# Reading a nanobody interface on a Streptomyces BON domain

The most distinctive feature of this site is an arginine in the middle of a target helix, a long, positively charged side chain met from several directions by the binder. The target is a BON domain-containing protein from Streptomyces, and the binder is a nanobody of 120 residues. Every structure and outcome below was computed, and no affinity was measured.

Target sequence: MPAPNSAPRIVSRADLLKVFLRTDEELATEIRRTVVERLFPLSHEAVKVTVTEGIATLTGQVRDSHLLGMAERLTHSVEGIVQVHCQLETPTSP

Starting nanobody: DVQLVESGGGLVQPGGSLRLSCAASGDISSGYTLGWYRQAPGKQRELVATIFSDGKAEYADSVKGRFTISRDNAKNTVYLQMNSLRPEDTAVYYCNALRISRNRPALDYWGQGTLVTVSS

Folding the sequences together gives this model.
Amino acid sequence: MPAPNSAPRIVSRADLLKVFLRTDEELATEIRRTVVERLFPLSHEAVKVTVTEGIATLTGQVRDSHLLGMAERLTHSVEGIVQVHCQLETPTSP
Amino acid sequence: DVQLVESGGGLVQPGGSLRLSCAASGDISSGYTLGWYRQAPGKQRELVATIFSDGKAEYADSVKGRFTISRDNAKNTVYLQMNSLRPEDTAVYYCNALRISRNRPALDYWGQGTLVTVSS
């Protein structure tokens, strides 16, 4: 998808709707890349993100329990997300 | 097109203070989550502080109580006030502006960084 501030090709109203009506999986992929990978760079592969009708669910295991609230907050800041189920777990040890 | 330019880094003694600035070339006041990240040599980039579009700020535990993120919408600038600096705060500090939405392409802008060195 071209950057929104690039010089765009001629864009119809339908083209604009296609760009803005991204699938749940496309949105989940961006949340993985821009939220999960930046907060949990060493454990991001253990995190699953799903989006269904504006409800984002984060599951899996991460090392940094102090970032769980931040992950939930960043995900909730995504336009179109109306609810976040943060079900991330952290190991209590070693 | 938004460009972010950090400034204010430098050499400072432990216990000292620095104020980092991040000037944006475009309007970052609407819907953007703004943040400061840092990367020390040999380490992964890590989140330092975030200020959300509603004005709430959050901090990494390692800097909580010592660092303050703020924004000045009139100057289109985000700041990081760093007090009680420690050698482990030595890193390149990066400014980030992030907006993810279903109805438009994701916007994720990074500055080129400013070096902070804390050493006696």

Numbering is sequential along each chain rather than following an antibody scheme. The arginine is the target's R38. In the starting model, the binder's Y37 lay against it, N96 hydrogen-bonded to it, and D108 formed a salt bridge with it. A second helix of the target offered M70, R73 and L74 to the binder's CDR2, along with its framework residue L47. The binder's long CDR3 ran along the first helix, near target residues F20, D24, L27 and T34, and reached the loop containing V78 and E79. The site therefore mixes greasy patches with strong charges of both signs. Each trial below altered the current lead, which at the outset was the starting nanobody.

## Trial 1: Y59M

Y59M, an edit in CDR2, was predicted to be neutral, and the current lead stayed as it was. The binder's Y59 had made only a marginal contact with the target's M70, and M59 made no lasting one. The likely reason is that a side chain at the rim, contributing little, can be exchanged at little cost.

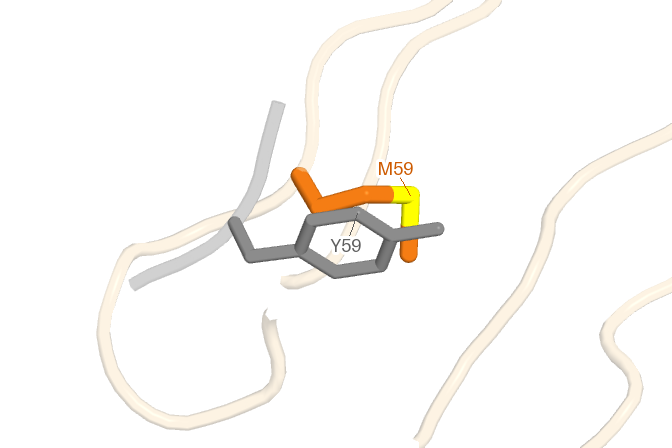
Close-up of Y59M, with the old side chain in gray and the new one in orange; no target residue, which would be blue, is close enough to be drawn. The close-ups each come from a single predicted structure, whose polar contacts are dashed; the text counts only contacts that most of the models share.

## Trial 2: S101T

The edit S101T, in CDR3, left predicted binding about unchanged, so S101 was retained. S101 had rested against the target's E79. T101 touched E79 and R22 only lightly. Serine and threonine are both small and carry a hydroxyl, which may be why the exchange mattered so little.

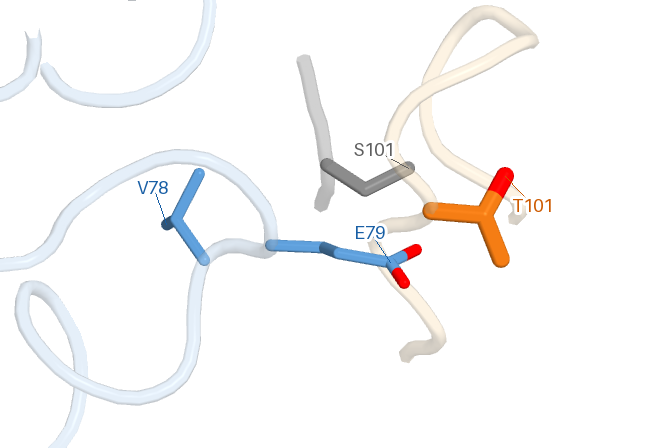
Close-up of S101T beside target residues V78 and E79.

## Trial 3: R99E

With R99E, predicted affinity decreased, and the edit was not carried forward. The binder's R99, in CDR3, had no persistent contact to lose, and the model could not place E99 reliably. Charge offers a tentative explanation: the target's acidic E79 is nearby, and a second negative charge there would be expected to repel it.

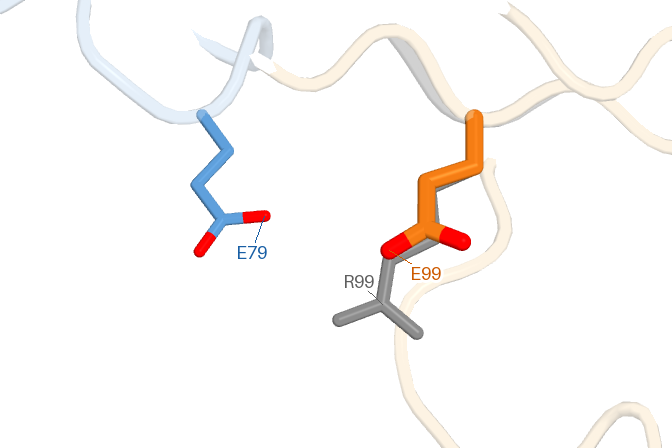
Close-up of R99E near target residue E79.

## Trial 4: T33S

Changing the binder's CDR1 by T33S was predicted to be neutral, and T33 stayed in the current lead. T33 had only grazed the target's L74 and S77, whereas S33 formed a hydrogen bond with S77. Elsewhere, the binder's S101 gained a hydrogen bond to E79. These extra polar contacts brought no clear predicted gain, perhaps because hydrogen bonds at a surface largely replace ones already made with water.

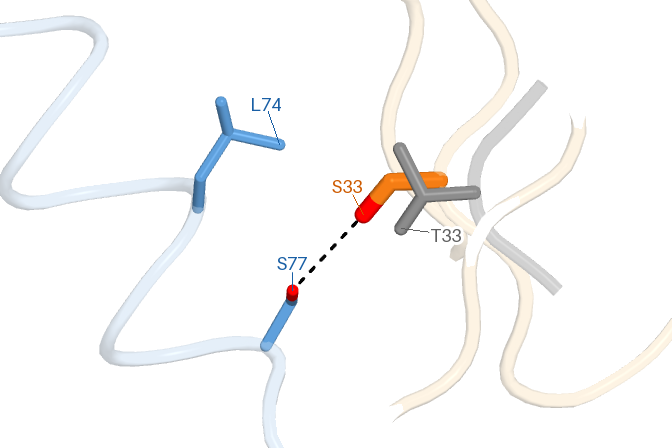
Close-up of T33S beside target residues L74 and S77.

## Trial 5: R102Y

R102Y replaced a charged CDR3 side chain with an aromatic one, and predicted binding was about unchanged; the current lead kept R102. That arginine had formed a salt bridge with the target's D24, hydrogen-bonded to the backbone of R22 and lain against L27. Y102 gave all this up and settled against E79 and G80 instead, while the binder's Y37 gained a hydrogen bond to R38. A large side chain may be able to offset the lost charge pairing with new contact surface.

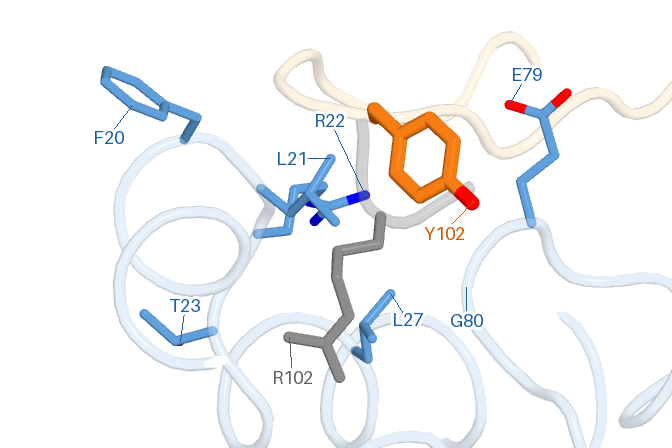
Close-up of R102Y among target residues including R22, L27, E79 and G80.

## Trial 6: R99K

The effect of R99K was predicted to be neutral, and R99 remained in place. Neither the arginine nor the lysine held a persistent contact with the target. Both are positively charged, so the edit preserved whatever broad attraction this binder position has for the nearby E79. That fits the poorer prediction for R99E, although the contacts themselves do not prove the point.

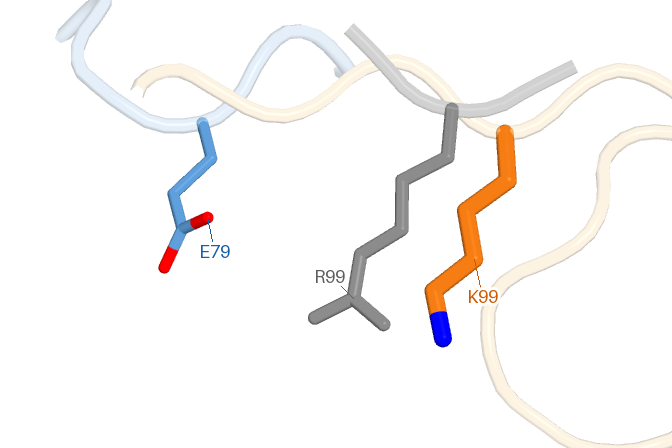
Close-up of R99K near target residue E79.

## Trial 7: D54Y

D54Y was predicted to impair binding, and the current lead kept its aspartate. In CDR2, D54 had formed a salt bridge with the target's R73. Tyrosine cannot supply the negative charge, and the model gave Y54 no dependable position. Loss of the charge pairing is the simplest explanation for the decline.

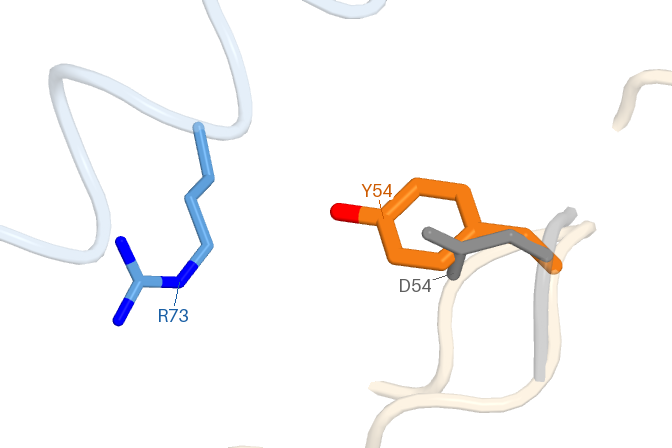
Close-up of D54Y beside target residue R73.

## Trial 8: T33I

For T33I, the predicted effect was neutral, and T33 was kept again. The binder's I33 lay against the target's L74, a sensible match of greasy surfaces. Y37 also gained a hydrogen bond to R38, but L98 in the binder's CDR3 lost its contact with T34. The new hydrophobic contact may simply have been balanced by that loss.

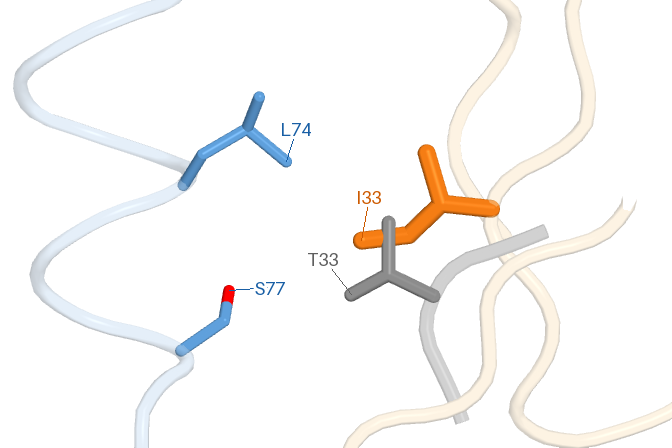
Close-up of T33I beside target residues L74 and S77.

## Trial 9: K56D

K56D reversed a charge in CDR2 and was predicted to be beneficial, so it became part of the current lead. The binder's K56 had sat close to the target's R73, positive facing positive. D56 formed a salt bridge with R73, joining the one already made by D54. S101 also gained a hydrogen bond to E79. Replacing repulsion with attraction is the most plausible source of the predicted gain.

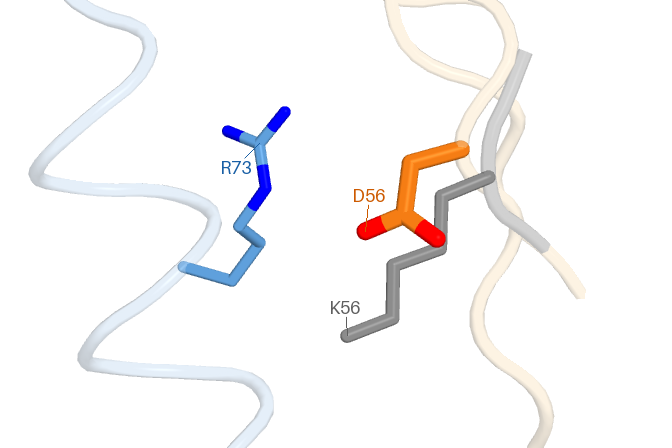
Close-up of K56D beside target residue R73.

## Trial 10: T33L

T33L, tried on the lead carrying D56, sharply reduced predicted binding, and T33 stayed. In this lead, T33 hydrogen-bonded to the target's S77; L33 lost that bond and lay against L74. The binder's T50 gained contact with M70, while its framework residue W110 lost contact with R38. The missing hydrogen bond may contribute, but the contacts do not explain so large a drop, particularly as isoleucine had been tolerated in the earlier lead.

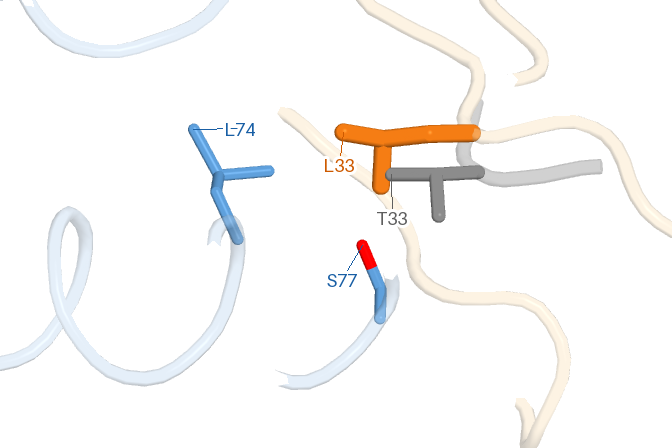
Close-up of T33L beside target residues L74 and S77.

## Trial 11: T50R

T50R gave a predicted affinity close to that of the current lead, which was left unaltered. The binder's T50, in CDR2, had touched the target's M70 and L74 only slightly. R50 hydrogen-bonded to the backbone of L39 and lay against P41, but the whole nanobody also adopted a different pose. The near-equal result therefore compares two binding arrangements, and says little about arginine at this position in the original one.

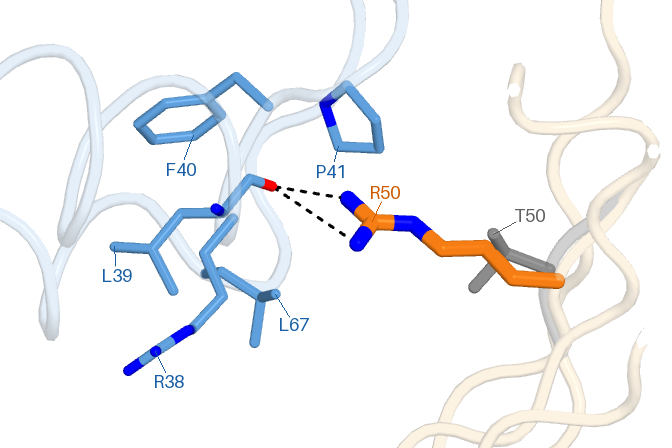
Close-up of T50R, with the old binder laid onto the new pose, near target residues including R38, L39 and P41.

## Trial 12: F52Y

The edit F52Y was predicted to be deleterious, and F52 remained. This CDR2 phenylalanine had lain against the target's R73, L74 and S77; Y52 kept only R73. Tyrosine's added hydroxyl is probably less at home beside the greasy L74. Changes further away may also have mattered: the binder's I100 lost T34, S101 lost its hydrogen bond to E79, and W110 lost R38, while the backbone of A106 gained a hydrogen bond to E30.

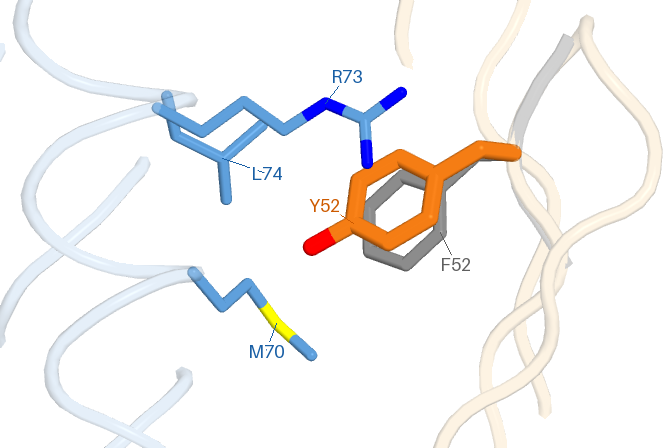
Close-up of F52Y, with the old binder laid onto the new pose, beside target residues M70, R73 and L74.

## Trial 13: D108S

With D108S, predicted affinity fell by a large margin, and the current lead retained D108. This CDR3 aspartate had formed a salt bridge with R38, the arginine at the center of the site. Serine is small and uncharged, and S108 could not be positioned with confidence. Losing a negative partner for R38 probably accounts for much of the predicted damage.

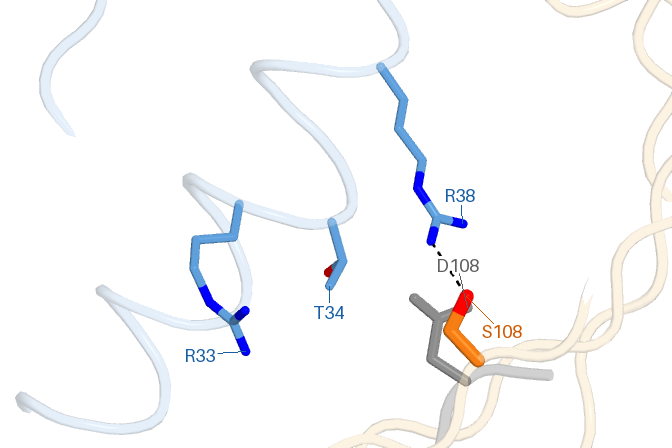
Close-up of D108S among target residues R33, T34 and R38.

## Trial 14: S101N

S101N was predicted to impair binding, and the serine was kept. S101 had both hydrogen-bonded to the target's E79 and rested against it. N101 gave up those contacts, although its backbone hydrogen-bonded to R22. The neighboring R102 lost its backbone pairing with E79, and W110 lost R38. The larger asparagine may fit less well here, whereas threonine, closer to serine in character, had been tolerated in the starting design.

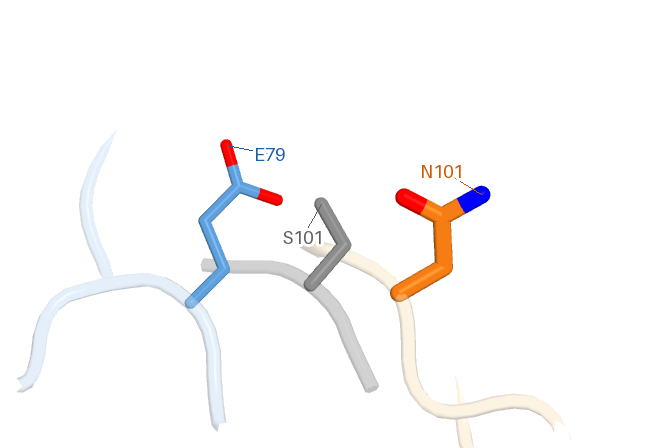
Close-up of S101N beside target residue E79.

## Trial 15: R102K

Substituting lysine through R102K was predicted to be neutral, so the current lead kept R102. K102 lost the arginine's salt bridge with the target's D24, but it lay against L21 and L27, and its backbone hydrogen-bonded to R22 and E79. As with tyrosine, a long side chain seems able to find enough replacement contact when the salt bridge goes.

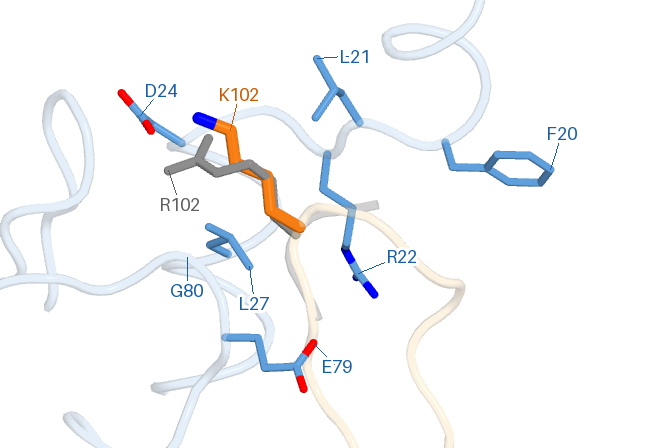
Close-up of R102K among target residues including L21, D24, L27 and E79.

## Trial 16: E58N

E58N lowered predicted affinity, and E58 stayed in the current lead. Both the CDR2 glutamate and its replacement lay against the target's M70, so the direct contact does not explain the result. One possibility is the lost negative charge, since the basic R73 is close by. Elsewhere, the binder's T50 gained M70 and the backbone of A106 gained a hydrogen bond to E30, while W110 lost R38.

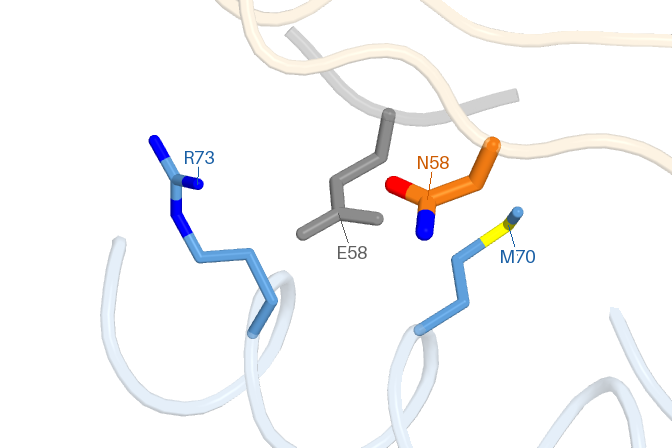
Close-up of E58N beside target residues M70 and R73.

## Trial 17: I100L

I100L was predicted to improve binding, and L100 joined D56 in the current lead. The binder's I100, in CDR3, had lain against the target's E30, T34 and V78. L100 kept E30 and V78 but exchanged T34 for I31, and the backbone pairing with E79 survived. The two side chains are similar in size and greasiness, so the benefit probably comes from leucine's different shape meeting the more hydrophobic I31.

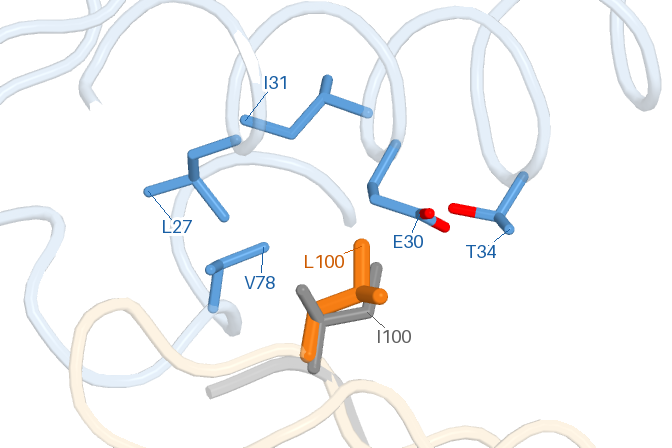
Close-up of I100L among target residues including E30, I31, T34 and V78.

## Trial 18: R102T

R102T was predicted to be deleterious, and R102 was retained. In this lead, the arginine formed a salt bridge with the target's D24, lay against L27 and E53, and paired through its backbone with R22 and E79. T102 kept L27 and the backbone bond to E79, touched G80, and added a side-chain hydrogen bond to the backbone of E79. It lost D24, E53 and the R22 pairing. Threonine is probably too short to make up for these losses, as the larger tyrosine and lysine apparently could.

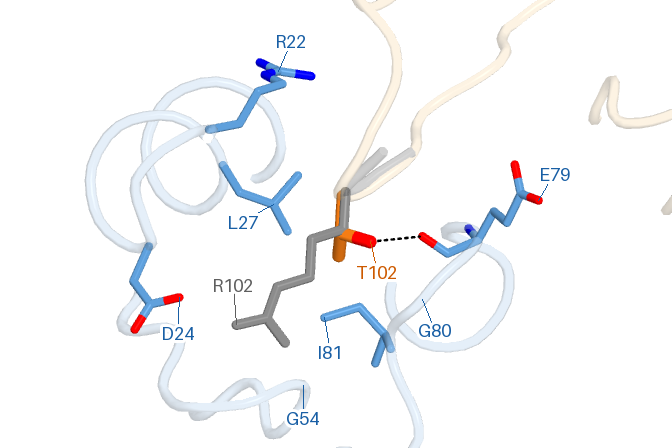
Close-up of R102T among target residues including R22, D24, L27 and E79.

## The best design

The overall best was the starting nanobody with K56D + I100L, and its predicted affinity was far higher than that of the start. The modelled interface is held with moderate confidence.

Final nanobody: DVQLVESGGGLVQPGGSLRLSCAASGDISSGYTLGWYRQAPGKQRELVATIFSDGDAEYADSVKGRFTISRDNAKNTVYLQMNSLRPEDTAVYYCNALRLSRNRPALDYWGQGTLVTVSS

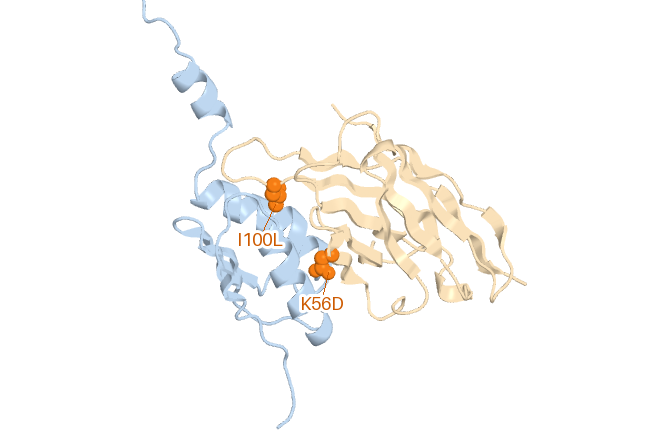
The whole final complex, with the target in pale blue, the binder in pale orange, and the side chains that differ from the start as orange spheres.

## What this target wants from a binder

The predictions favor negative charge where the binder meets the target's two key arginines. D108 should stay acidic to pair with R38, and D54 and D56 should both be acidic to face R73. A lysine at 56 is best avoided. Keeping E58 also appears wise, although its contacts do not show why.

Between the charges, the site favors greasy side chains of the right shape. Phenylalanine suits position 52, against L74 and the carbon-rich part of R73, and the tyrosine tried there was predicted to be worse. Leucine suits position 100, beside I31 and V78. More grease is not always better, however: at position 33, threonine, serine and isoleucine scored alike in the starting design, but leucine in the later lead was strongly disfavored. A small polar residue is the cautious choice there.

Near the target's acidic E79, position 101 favors a small hydroxyl side chain, serine or threonine, over asparagine. Position 99 favors a positive charge, and glutamate should be avoided. Position 102 accepts arginine, lysine or tyrosine, which suggests that reach matters more than a particular salt bridge, and the short threonine is a poor choice. Position 59 tolerated its one substitution and looks like a minor contributor. Position 50 remains open, because its arginine edit came with a different pose.